# Mutations in a minibinder against a Pedobacter immunity protein

The target is immunity protein 22 of a polymorphic toxin system, from Pedobacter.

Target sequence: MAQQKIHVWAGTTDKTEEQFDKYFDQSKFIKDNSDLNQRSQFGKDLNLEKAYDEDWITVYHSRKRISIQSAIEELPIWDDQLEVAIYQAGVKKGLPLINAIISYADDELIIEKPLNSYNNLVYLGSFNNPS

Starting binder sequence: MRTVTVRLDDEGVDRALDRASGGRASPRLKEQARPFALSFLRRHARRHGVDPDSPDPPEVPVPEERLLRILQFQLRQGEAELAAAAQ

The two are predicted to dock like this:
């Protein structure tokens, strides 16, 4: 289904690319959605009861820290006001330099614990991504 | 990382959408995705020192992985919108 809301996380982590990507591995859960213990750690942290559609996730991670402005360019953003809103949220959280950024499009998702760490990242909020 | 050169005109955007969909996107789907694809490509061009309003349509190199990731998201969004409208 089309999604109008995206959730964004950003920060700095010293995980390797393999460790970072493992957080999102739901390959066992896709095979059998009846066993919630097989969810990816991402799915568990978001308390999702079904496998998320991987088409709605964007994951960026690099070895070097970059400006948050450059990291936002890796997201599926096509609106300048949305880009500014994400940037302002990141600056407010004290994140001018980061090495990882994640977006996940899901209109129904509510982040119950927005101050928790997610894959060593900070939740920046949910944003309207107009289509 | 491989780069792909995209011409910022109608044909170039159409070819980029075909690359992202493996040639399987219908004309109607590409029409739905086109404004967002163009917006991304124009923004990318500006940030990399290419004037997207040049009288000769410019060519902009884009890392292929990024191009495909962004355009596939936009095509997926377009598919969902068309499916909703059909109901």
């Amino acid at each position: 289904m089309a999604q109008q809301k995206i959730h964004v996380w950003a920060g700095t982590t010293d995980k390797t690319e393999e460790q970072f990507d493992k957080y999102f591995d739901q390959s066992k859960f896709i095979k059998d959605n009846s066993d919630l213990n097989q969810r990816s750690q991402f799915g568990k942290d978001l308390n999702l009861e079904k496998a998320y559609d991987e088409d709605w996730i964007t994951v960026y991670h690099s070895r070097k820290r970059i400006s948050i402005q450059s990291a936002i360019e890796e997201l599926p953003i096509w609106d300048d006001q949305l880009e500014v809103a994400i940037y302002q949220a990141g600056v407010k959280k004290g994140l001018p330099l980061i090495n990882a950024i994640i977006s996940y499009a899901d209109d129904e998702l509510i982040i119950e614990k927005p101050l928790n760490s997610y894959n060593n990242l900070v939740y920046l909020g949910s944003f309207n991504n107009p289509s | 990382m491989r780069t792909v050169t995209v011409r910022l005109d109608d044909e170039g955007v159409d070819r980029a959408l075909d690359r992202a969909s493996g040639g399987r996107a219908s004309p109607r789907l590409k029409e739905q995705a086109r404004p967002f694809a163009l917006s991304f490509l124009r923004r990318h061009a500006r940030r990399h020192g290419v004037d997207p309003d040049s009288p000769d349509p410019p060519e902009v190199p884009v890392p292929e992985e990024r191009l495909l990731r962004i355009l596939q998201f936009q095509l997926r969004q377009g598919e969902a919108e068309l499916a909703a409208a059909a109901q």

All structures and binding effects here are inferred by computation, not measured.

1. Might the F36R/F40Y mutant be expected to bind more poorly than the starting design? Prediction: No; it should bind far better. The start has no reliable placement on the target. With two phenylalanines of helix 2 replaced, binder Arg36 lies against target Trp78, and binder Tyr40 hydrogen-bonds to the backbone of target Glu73. Either contact may help fix the orientation. This mutant becomes the reference, the best design so far, on which further mutations are made.

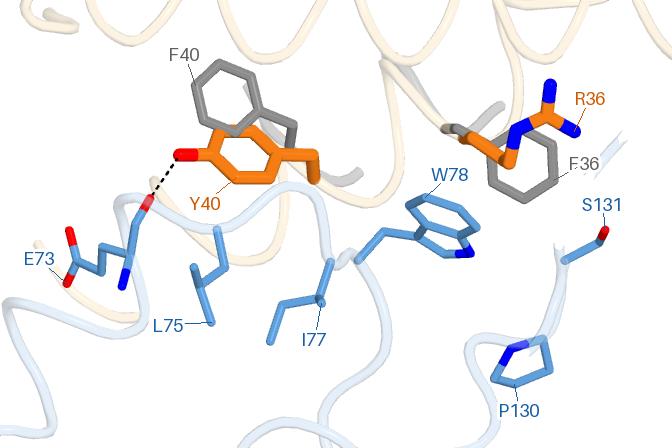
F36R/F40Y near target Glu73 and Trp78, with old side chains gray, new ones orange and target residues blue. The close-ups each come from a single predicted structure, whose polar contacts are dashed; only those that persist from model to model count as bonds in the text.

2. Is R66H/Q77L predicted to improve on the reference? Prediction: No, it is a large step backward. In helix 3, binder Arg66 forms salt bridges with target Glu73 and Glu74, while binder Gln77 hydrogen-bonds to the backbone of target Gln3. Histidine is shorter than arginine and mostly neutral, and a leucine side chain cannot hydrogen-bond. Either loss could explain why the mutant finds no convincing fit.

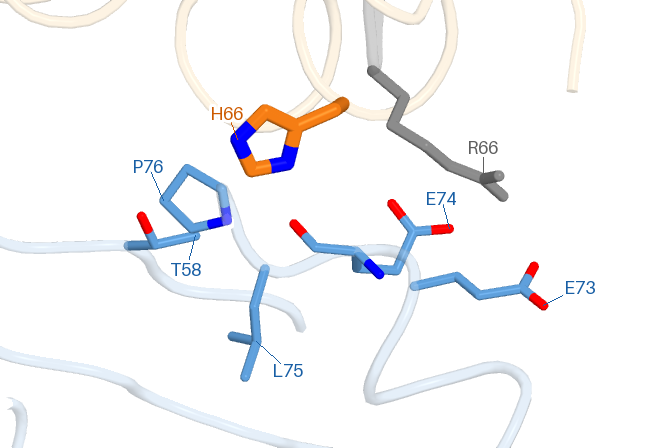
R66H beside target Glu73 and Glu74.

3. Does S39I/F73L make a better or a worse binder? Prediction: A far worse binder, with no dependable placement. Binder Ser39 only grazes target Trp78, whereas binder Phe73 rests on target Trp56 and Pro76. Leucine may cover those rings poorly, although crowding by the branched isoleucine could also contribute.

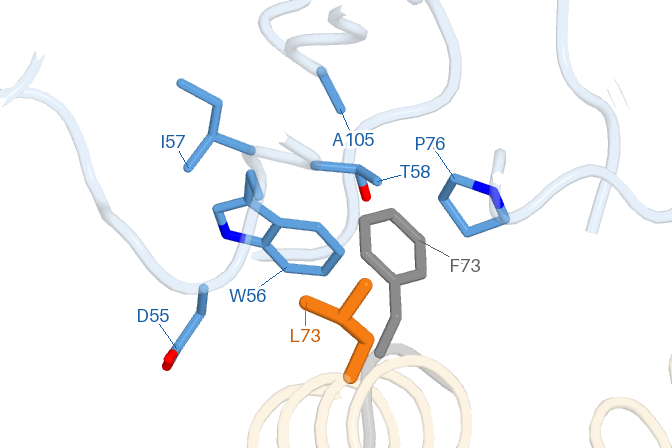
F73L beside target Trp56 and Pro76.

4. Should we expect poorer binding from R36G/I70T? Prediction: Yes, much poorer. In the reference, binder Arg36 leans on target Trp78, and binder Ile70 on target Leu75 and Pro76. Glycine removes a side chain and can loosen a helix, while threonine offers less nonpolar surface. Together they leave the binding position uncertain.

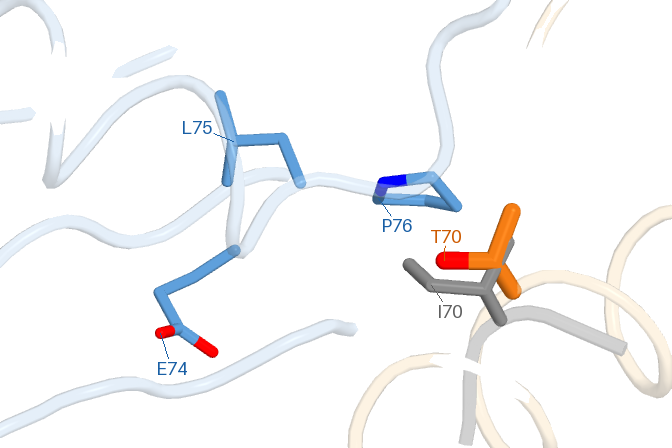
I70T near target Leu75 and Pro76.

5. Would R66P/Q74R be an improvement on the reference? Prediction: No, a major setback, with no clear bound arrangement. Proline cannot replace the salt bridges from binder Arg66 to target Glu73 and Glu74, and may distort helix 3. Meanwhile binder Gln74, which touches target Trp78, gives way to a longer, charged residue that may not fit there.

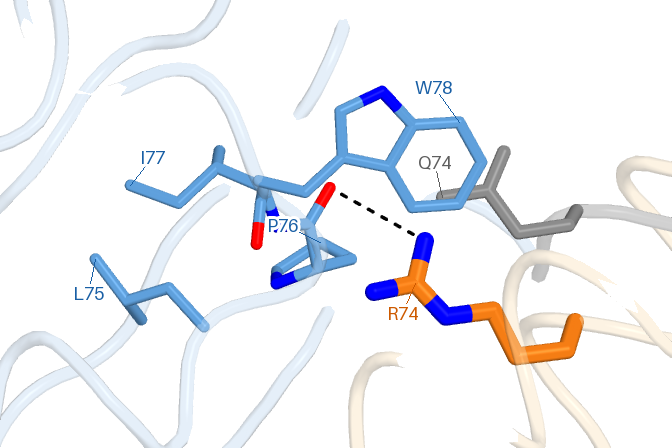
Q74R near target Ile77 and Trp78.

6. How would you judge F73Y/Q77F, better or worse? Prediction: A better binder. Binder Tyr73 keeps target Trp56 and Pro76 and also reaches Trp78. Binder Phe77 gives up glutamine's hydrogen bond but spreads beyond target Ala2 and Trp56 to Gln4, Trp78 and Ser131. Elsewhere, binder Arg43 now lies against target Glu83. Broader aromatic packing on the tryptophans plausibly explains the gain, and both mutations enter the reference.

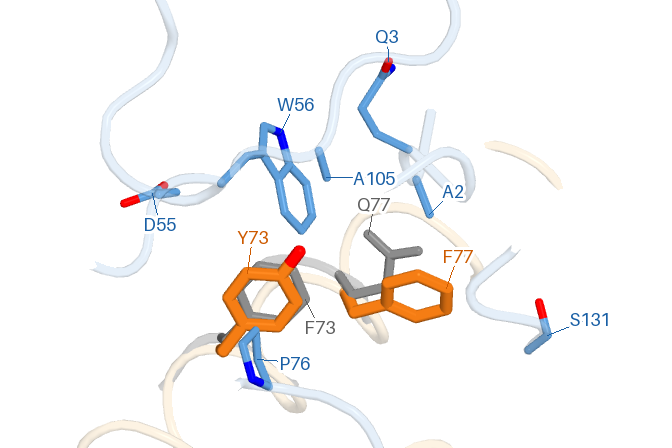
F73Y/Q77F among target Ala2, Trp56, Pro76 and Ser131.

7. Might H48E/F77Y bind the target more poorly? Prediction: No; binding should be similar. Binder Glu48 loses histidine's hydrogen bond to target Glu73, while binder Tyr77 keeps both target tryptophans and adds a hydrogen bond to Ser131. Binder Arg76 trades its salt bridge with target Asp53 for a hydrogen bond to the Asp55 backbone. Gains and losses appear to cancel, and the reference stays.

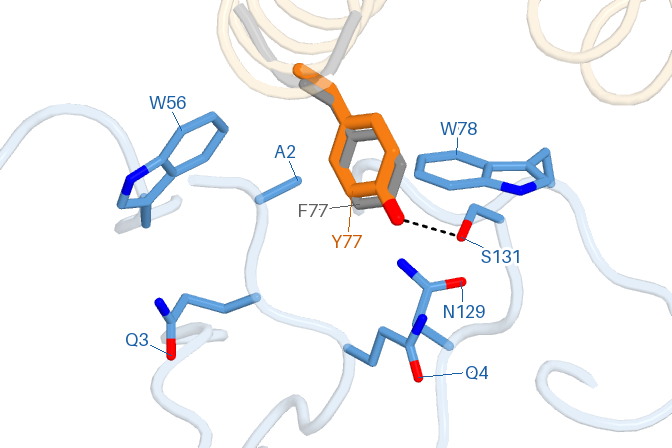
F77Y with target Trp56, Trp78 and Ser131.

8. Is the I70N/F77N mutant an advance on the reference? Prediction: No, it falls far behind. Binder Asn70 merely brushes target Leu75 and Pro76, where isoleucine sits snugly, and binder Asn77 retains only target Trp56. Hydrogen bonds from binder Ser39, Tyr40 and Arg69 to the target backbone also disappear. Small polar amides seem poorly suited to this largely nonpolar patch.

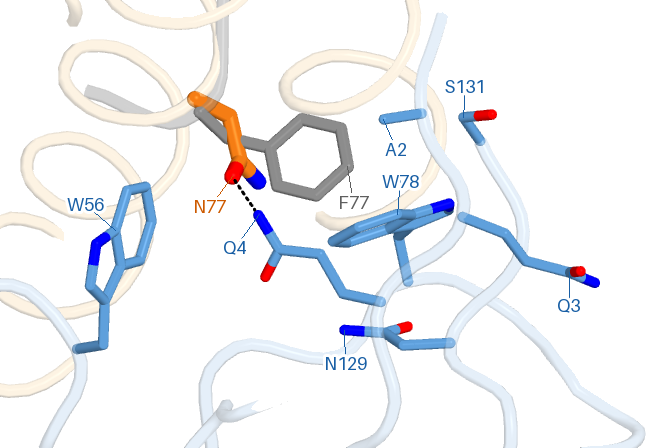
F77N with target Ala2, Trp56 and Trp78.

9. Does R66V/E81R turn this into a better or a worse binder? Prediction: A much worse one, which cannot be placed reliably. Valine removes the charge that binder Arg66 offers target Glu73 and Glu74. Binder Glu81, next to target Ala2, reverses its charge at the same time, so the lost salt bridges are a likely cause but not an isolated one.

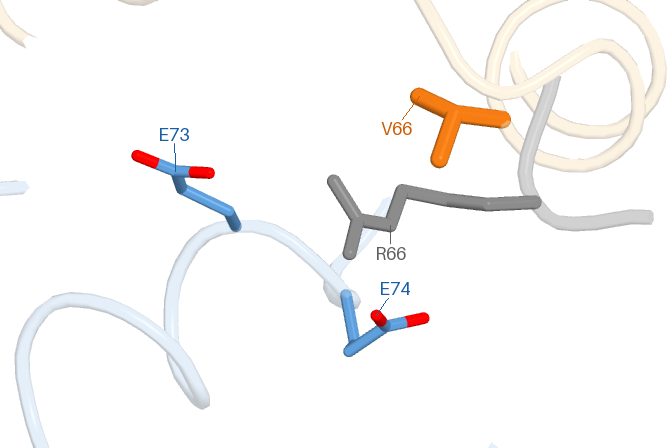
R66V facing target Glu73 and Glu74.

10. Would you expect R36L/R66V to weaken binding? Prediction: Yes, greatly, and no trustworthy complex emerges. In the reference, binder Arg36 meets target Trp78 and Ser131, and binder Arg66 pairs with target Glu73 and Glu74. Removing both positive charges probably costs attraction to this acidic surface. R66V now accompanies a large drop with different partners, which strengthens the case for arginine there.

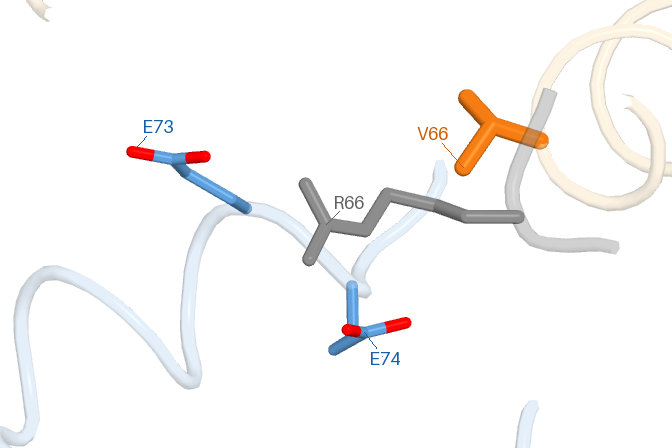
R66V overlaid on the reference complex, with target Glu73 and Glu74.

11. Does R43M/Q74I improve on the reference? Prediction: Yes, an improvement. Binder Met43 forgoes arginine's salt bridge to target Glu83 and hydrogen bond to the Ile77 backbone, but lies along Ile77, Trp78, Asp79, Asp80 and Glu83. Binder Ile74 offers target Trp78 a more hydrophobic neighbor than glutamine. Better packing may outweigh the losses, which include binder Tyr40's hydrogen bond and binder Ile70's contact with target Leu75. Both mutations are carried forward.

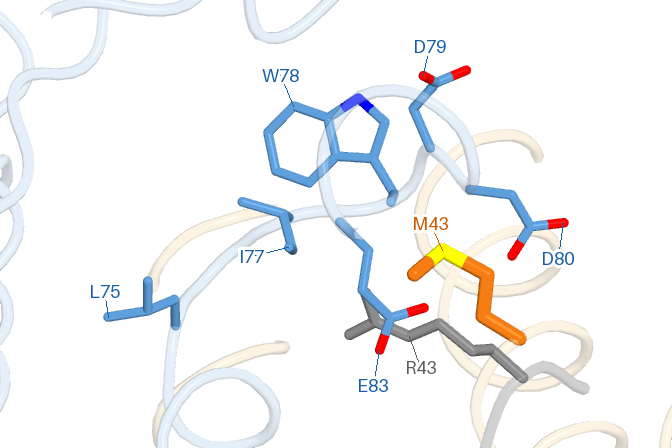
R43M along target Ile77, Trp78, Asp79, Asp80 and Glu83.

12. Might R36I/R76Y be expected to bind less well? Prediction: Yes, far less well, with no settled position on the target. Binder Arg76 forms salt bridges with target Asp53 and Asp55 while resting on Trp56; tyrosine could supply packing but not charge. Isoleucine may also lack the reach of binder Arg36 toward target Trp78 and Ser131.

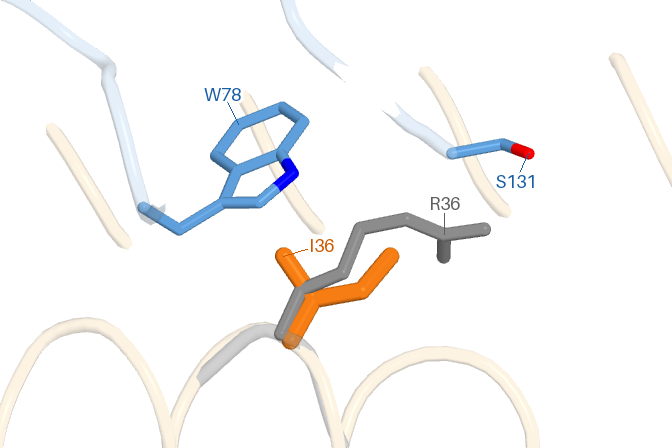
R36I overlaid on the reference complex, with target Trp78 and Ser131.

13. Is Y73I/R76Y a step forward from the reference? Prediction: No, a long step back. The binder again lacks the charge of Arg76 opposite target Asp53 and Asp55. It also loses its Tyr73 ring, which spans target Trp56, Pro76 and Trp78. No credible docking remains, and the result, like that of S39I/F73L, suggests that binder position 73 prefers an aromatic residue.

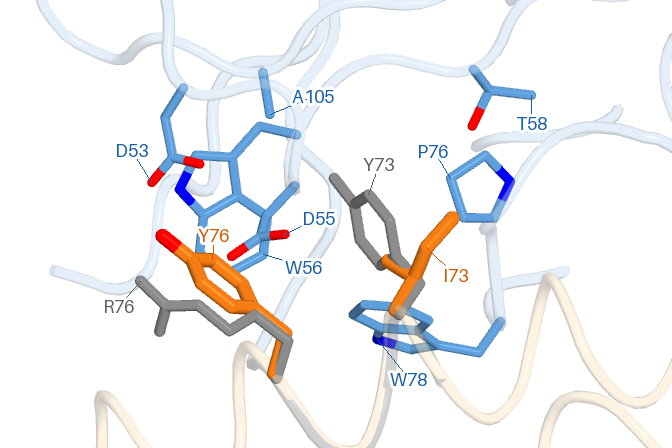
Y73I/R76Y overlaid on the reference complex, with target Asp53, Asp55, Trp56 and Pro76.

14. Which way does I70E/R76T move binding? Prediction: Toward a far worse binder, whose placement is unresolved. Glutamate puts a negative charge where binder Ile70 covers target Pro76, close to the target's own glutamates. Threonine cannot reproduce the salt bridges of binder Arg76. Both changes make the binder more negative, which probably disfavors this acidic site.

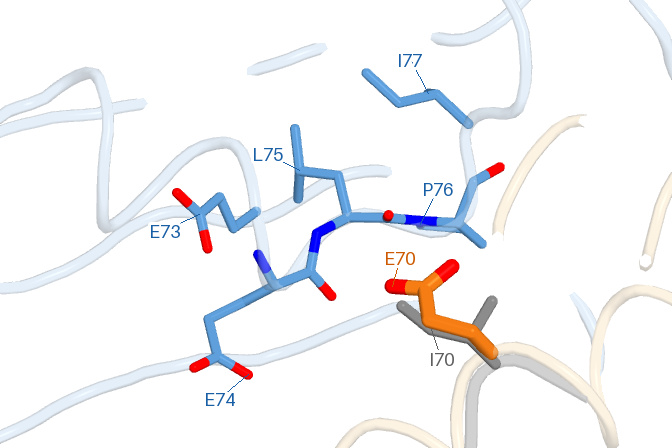
I70E overlaid on the reference complex, with target Glu73, Glu74 and Pro76.

15. Should H44N/A80M bind more poorly? Prediction: No; binding should stay about the same. Binder position 44 makes no lasting target contact as either residue, and binder Met80 touches target Met1, Ala2 and Trp56 just as alanine does. Polar contacts from binder Ser39, Arg47 and His48 are lost, and the contacts do not explain why that costs so little. The reference is unchanged.

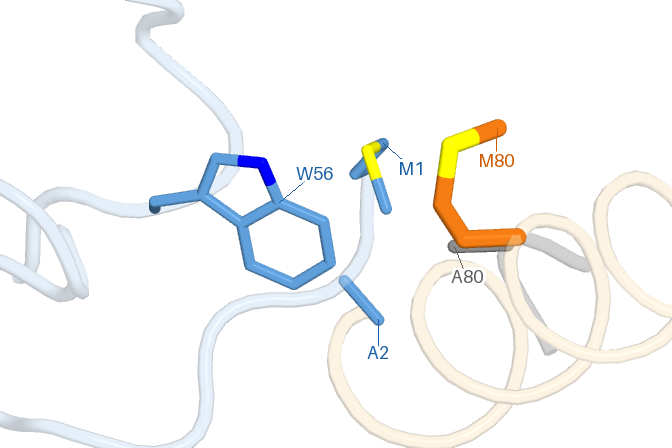
A80M beside target Met1, Ala2 and Trp56.

16. Is R36L/M43R predicted to outdo the reference? Prediction: No, it is far worse. Binder Leu36 still meets target Trp78 and Ser131, and the restored binder Arg43 regains its bonds to target Ile77 and Glu83, while binder Ala80 loses target Met1. These contacts hardly explain so large a drop, but they show that an added salt bridge does not guarantee better predicted binding.

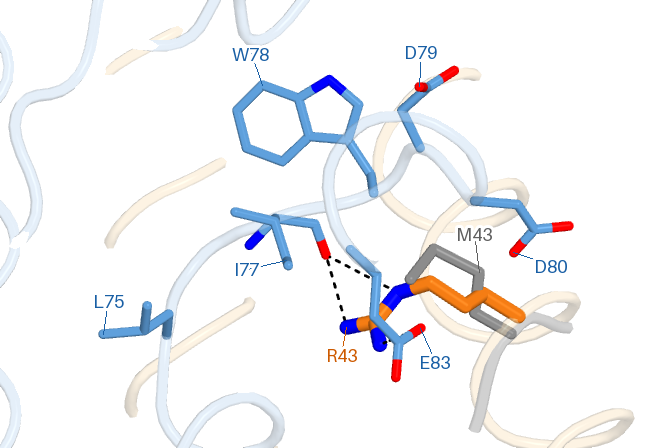
M43R near target Ile77, Asp80 and Glu83.

17. Would you call I70N/A80L a better or a worse binder? Prediction: A worse binder. Binder Asn70 still touches target Pro76, but with a polar amide in place of hydrocarbon. Binder Leu80 keeps target Ala2 and Trp56 but not Met1, and binder Ser39 loses its hydrogen bond to the target Trp78 backbone. A poorer nonpolar match at position 70 would agree with the other substitutions there.

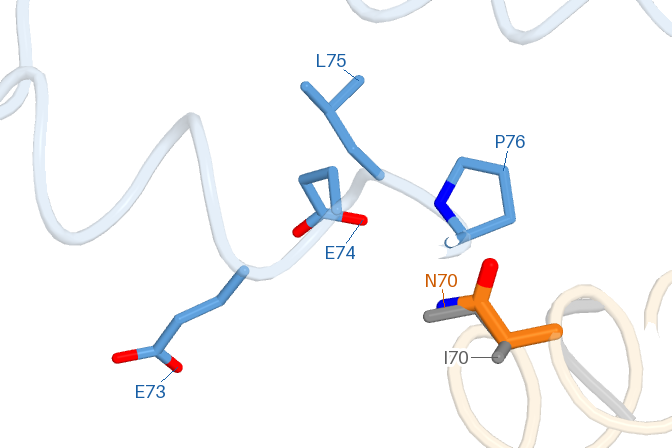
I70N beside target Leu75 and Pro76.

18. Might R36L/S39R hold the target more weakly? Prediction: No; binding should be comparable. Binder Leu36 retains target Trp78 and Ser131. Binder Arg39 drops serine's hydrogen bond to target Trp78, lies against that residue instead, and hydrogen-bonds to the target backbone at Pro130 and Ser131. Binder Arg47 loses its salt bridge to target Glu73. Since the other R36L mutants fare badly, the new arginine may compensate for the one removed. Neither mutation is kept.

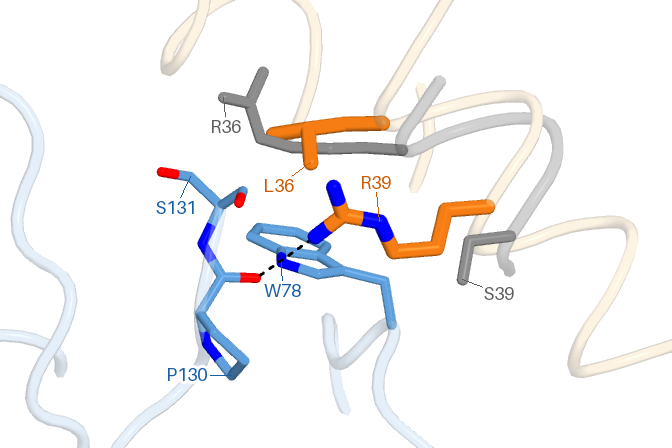
R36L/S39R with target Trp78, Pro130 and Ser131.

19. Does R66H/A80L count as an improvement on the reference? Prediction: No, a large step backward. Binder His66 only skims target Glu74, leaving none of arginine's salt bridges. Binder Leu80 misses target Met1, and binder Ser39 and His48 lose their hydrogen bonds. Every mutant that replaces binder Arg66 falls steeply, pointing to its charge and reach, although A80L may share the cost.

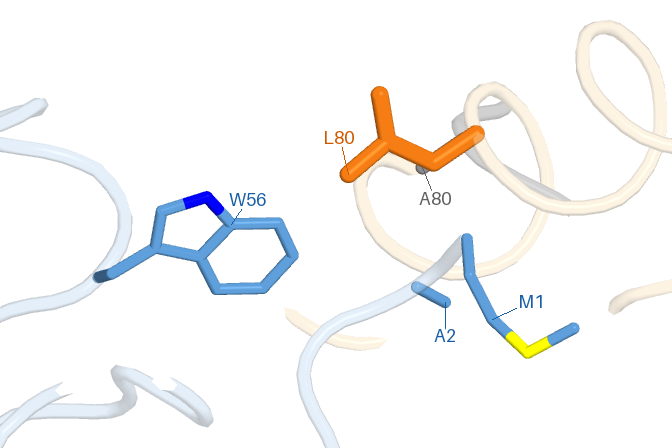
A80L near target Met1, Ala2 and Trp56.

The best design overall is mutant 11, which carries F36R/F40Y/R43M/F73Y/Q74I/Q77F. It has a confidently modelled interface and is predicted to bind far better than the start.

Final binder sequence: MRTVTVRLDDEGVDRALDRASGGRASPRLKEQARPRALSYLRMHARRHGVDPDSPDPPEVPVPEERLLRILQYILRFGEAELAAAAQ

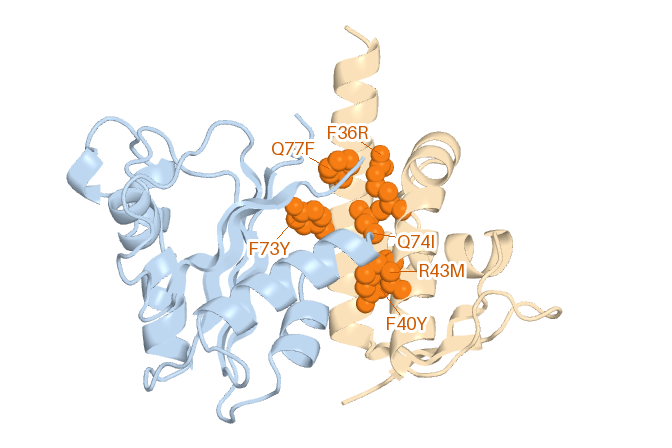
The whole final complex, with the target pale blue, the binder pale orange and side chains that differ from the start as orange spheres.

What, then, does this target want? The predictions favor a nonpolar center over target Trp56, Pro76 and Trp78. The binder supplies it with aromatic rings at positions 73 and 77, isoleucines at 70 and 74, and Met43 along the target loop from Ile77 to Asp80. Alanine suffices at binder position 80.

Around that center, they favor long, positive side chains: binder Arg66 against target Glu73 and Glu74, and binder Arg76 against target Asp53 and Asp55, supported by salt bridges from binder Arg46, Arg47 and Arg69. An arginine beside target Trp78 also appears useful, at binder position 36 or perhaps 39.

Because the mutations come in pairs, each residue's share remains an inference. Still, the predictions argue against removing binder Arg66 or Arg76, dropping Arg36 without a nearby replacement, putting a polar or acidic residue at position 70, or exchanging the rings at 73 and 77 for smaller, nonaromatic side chains.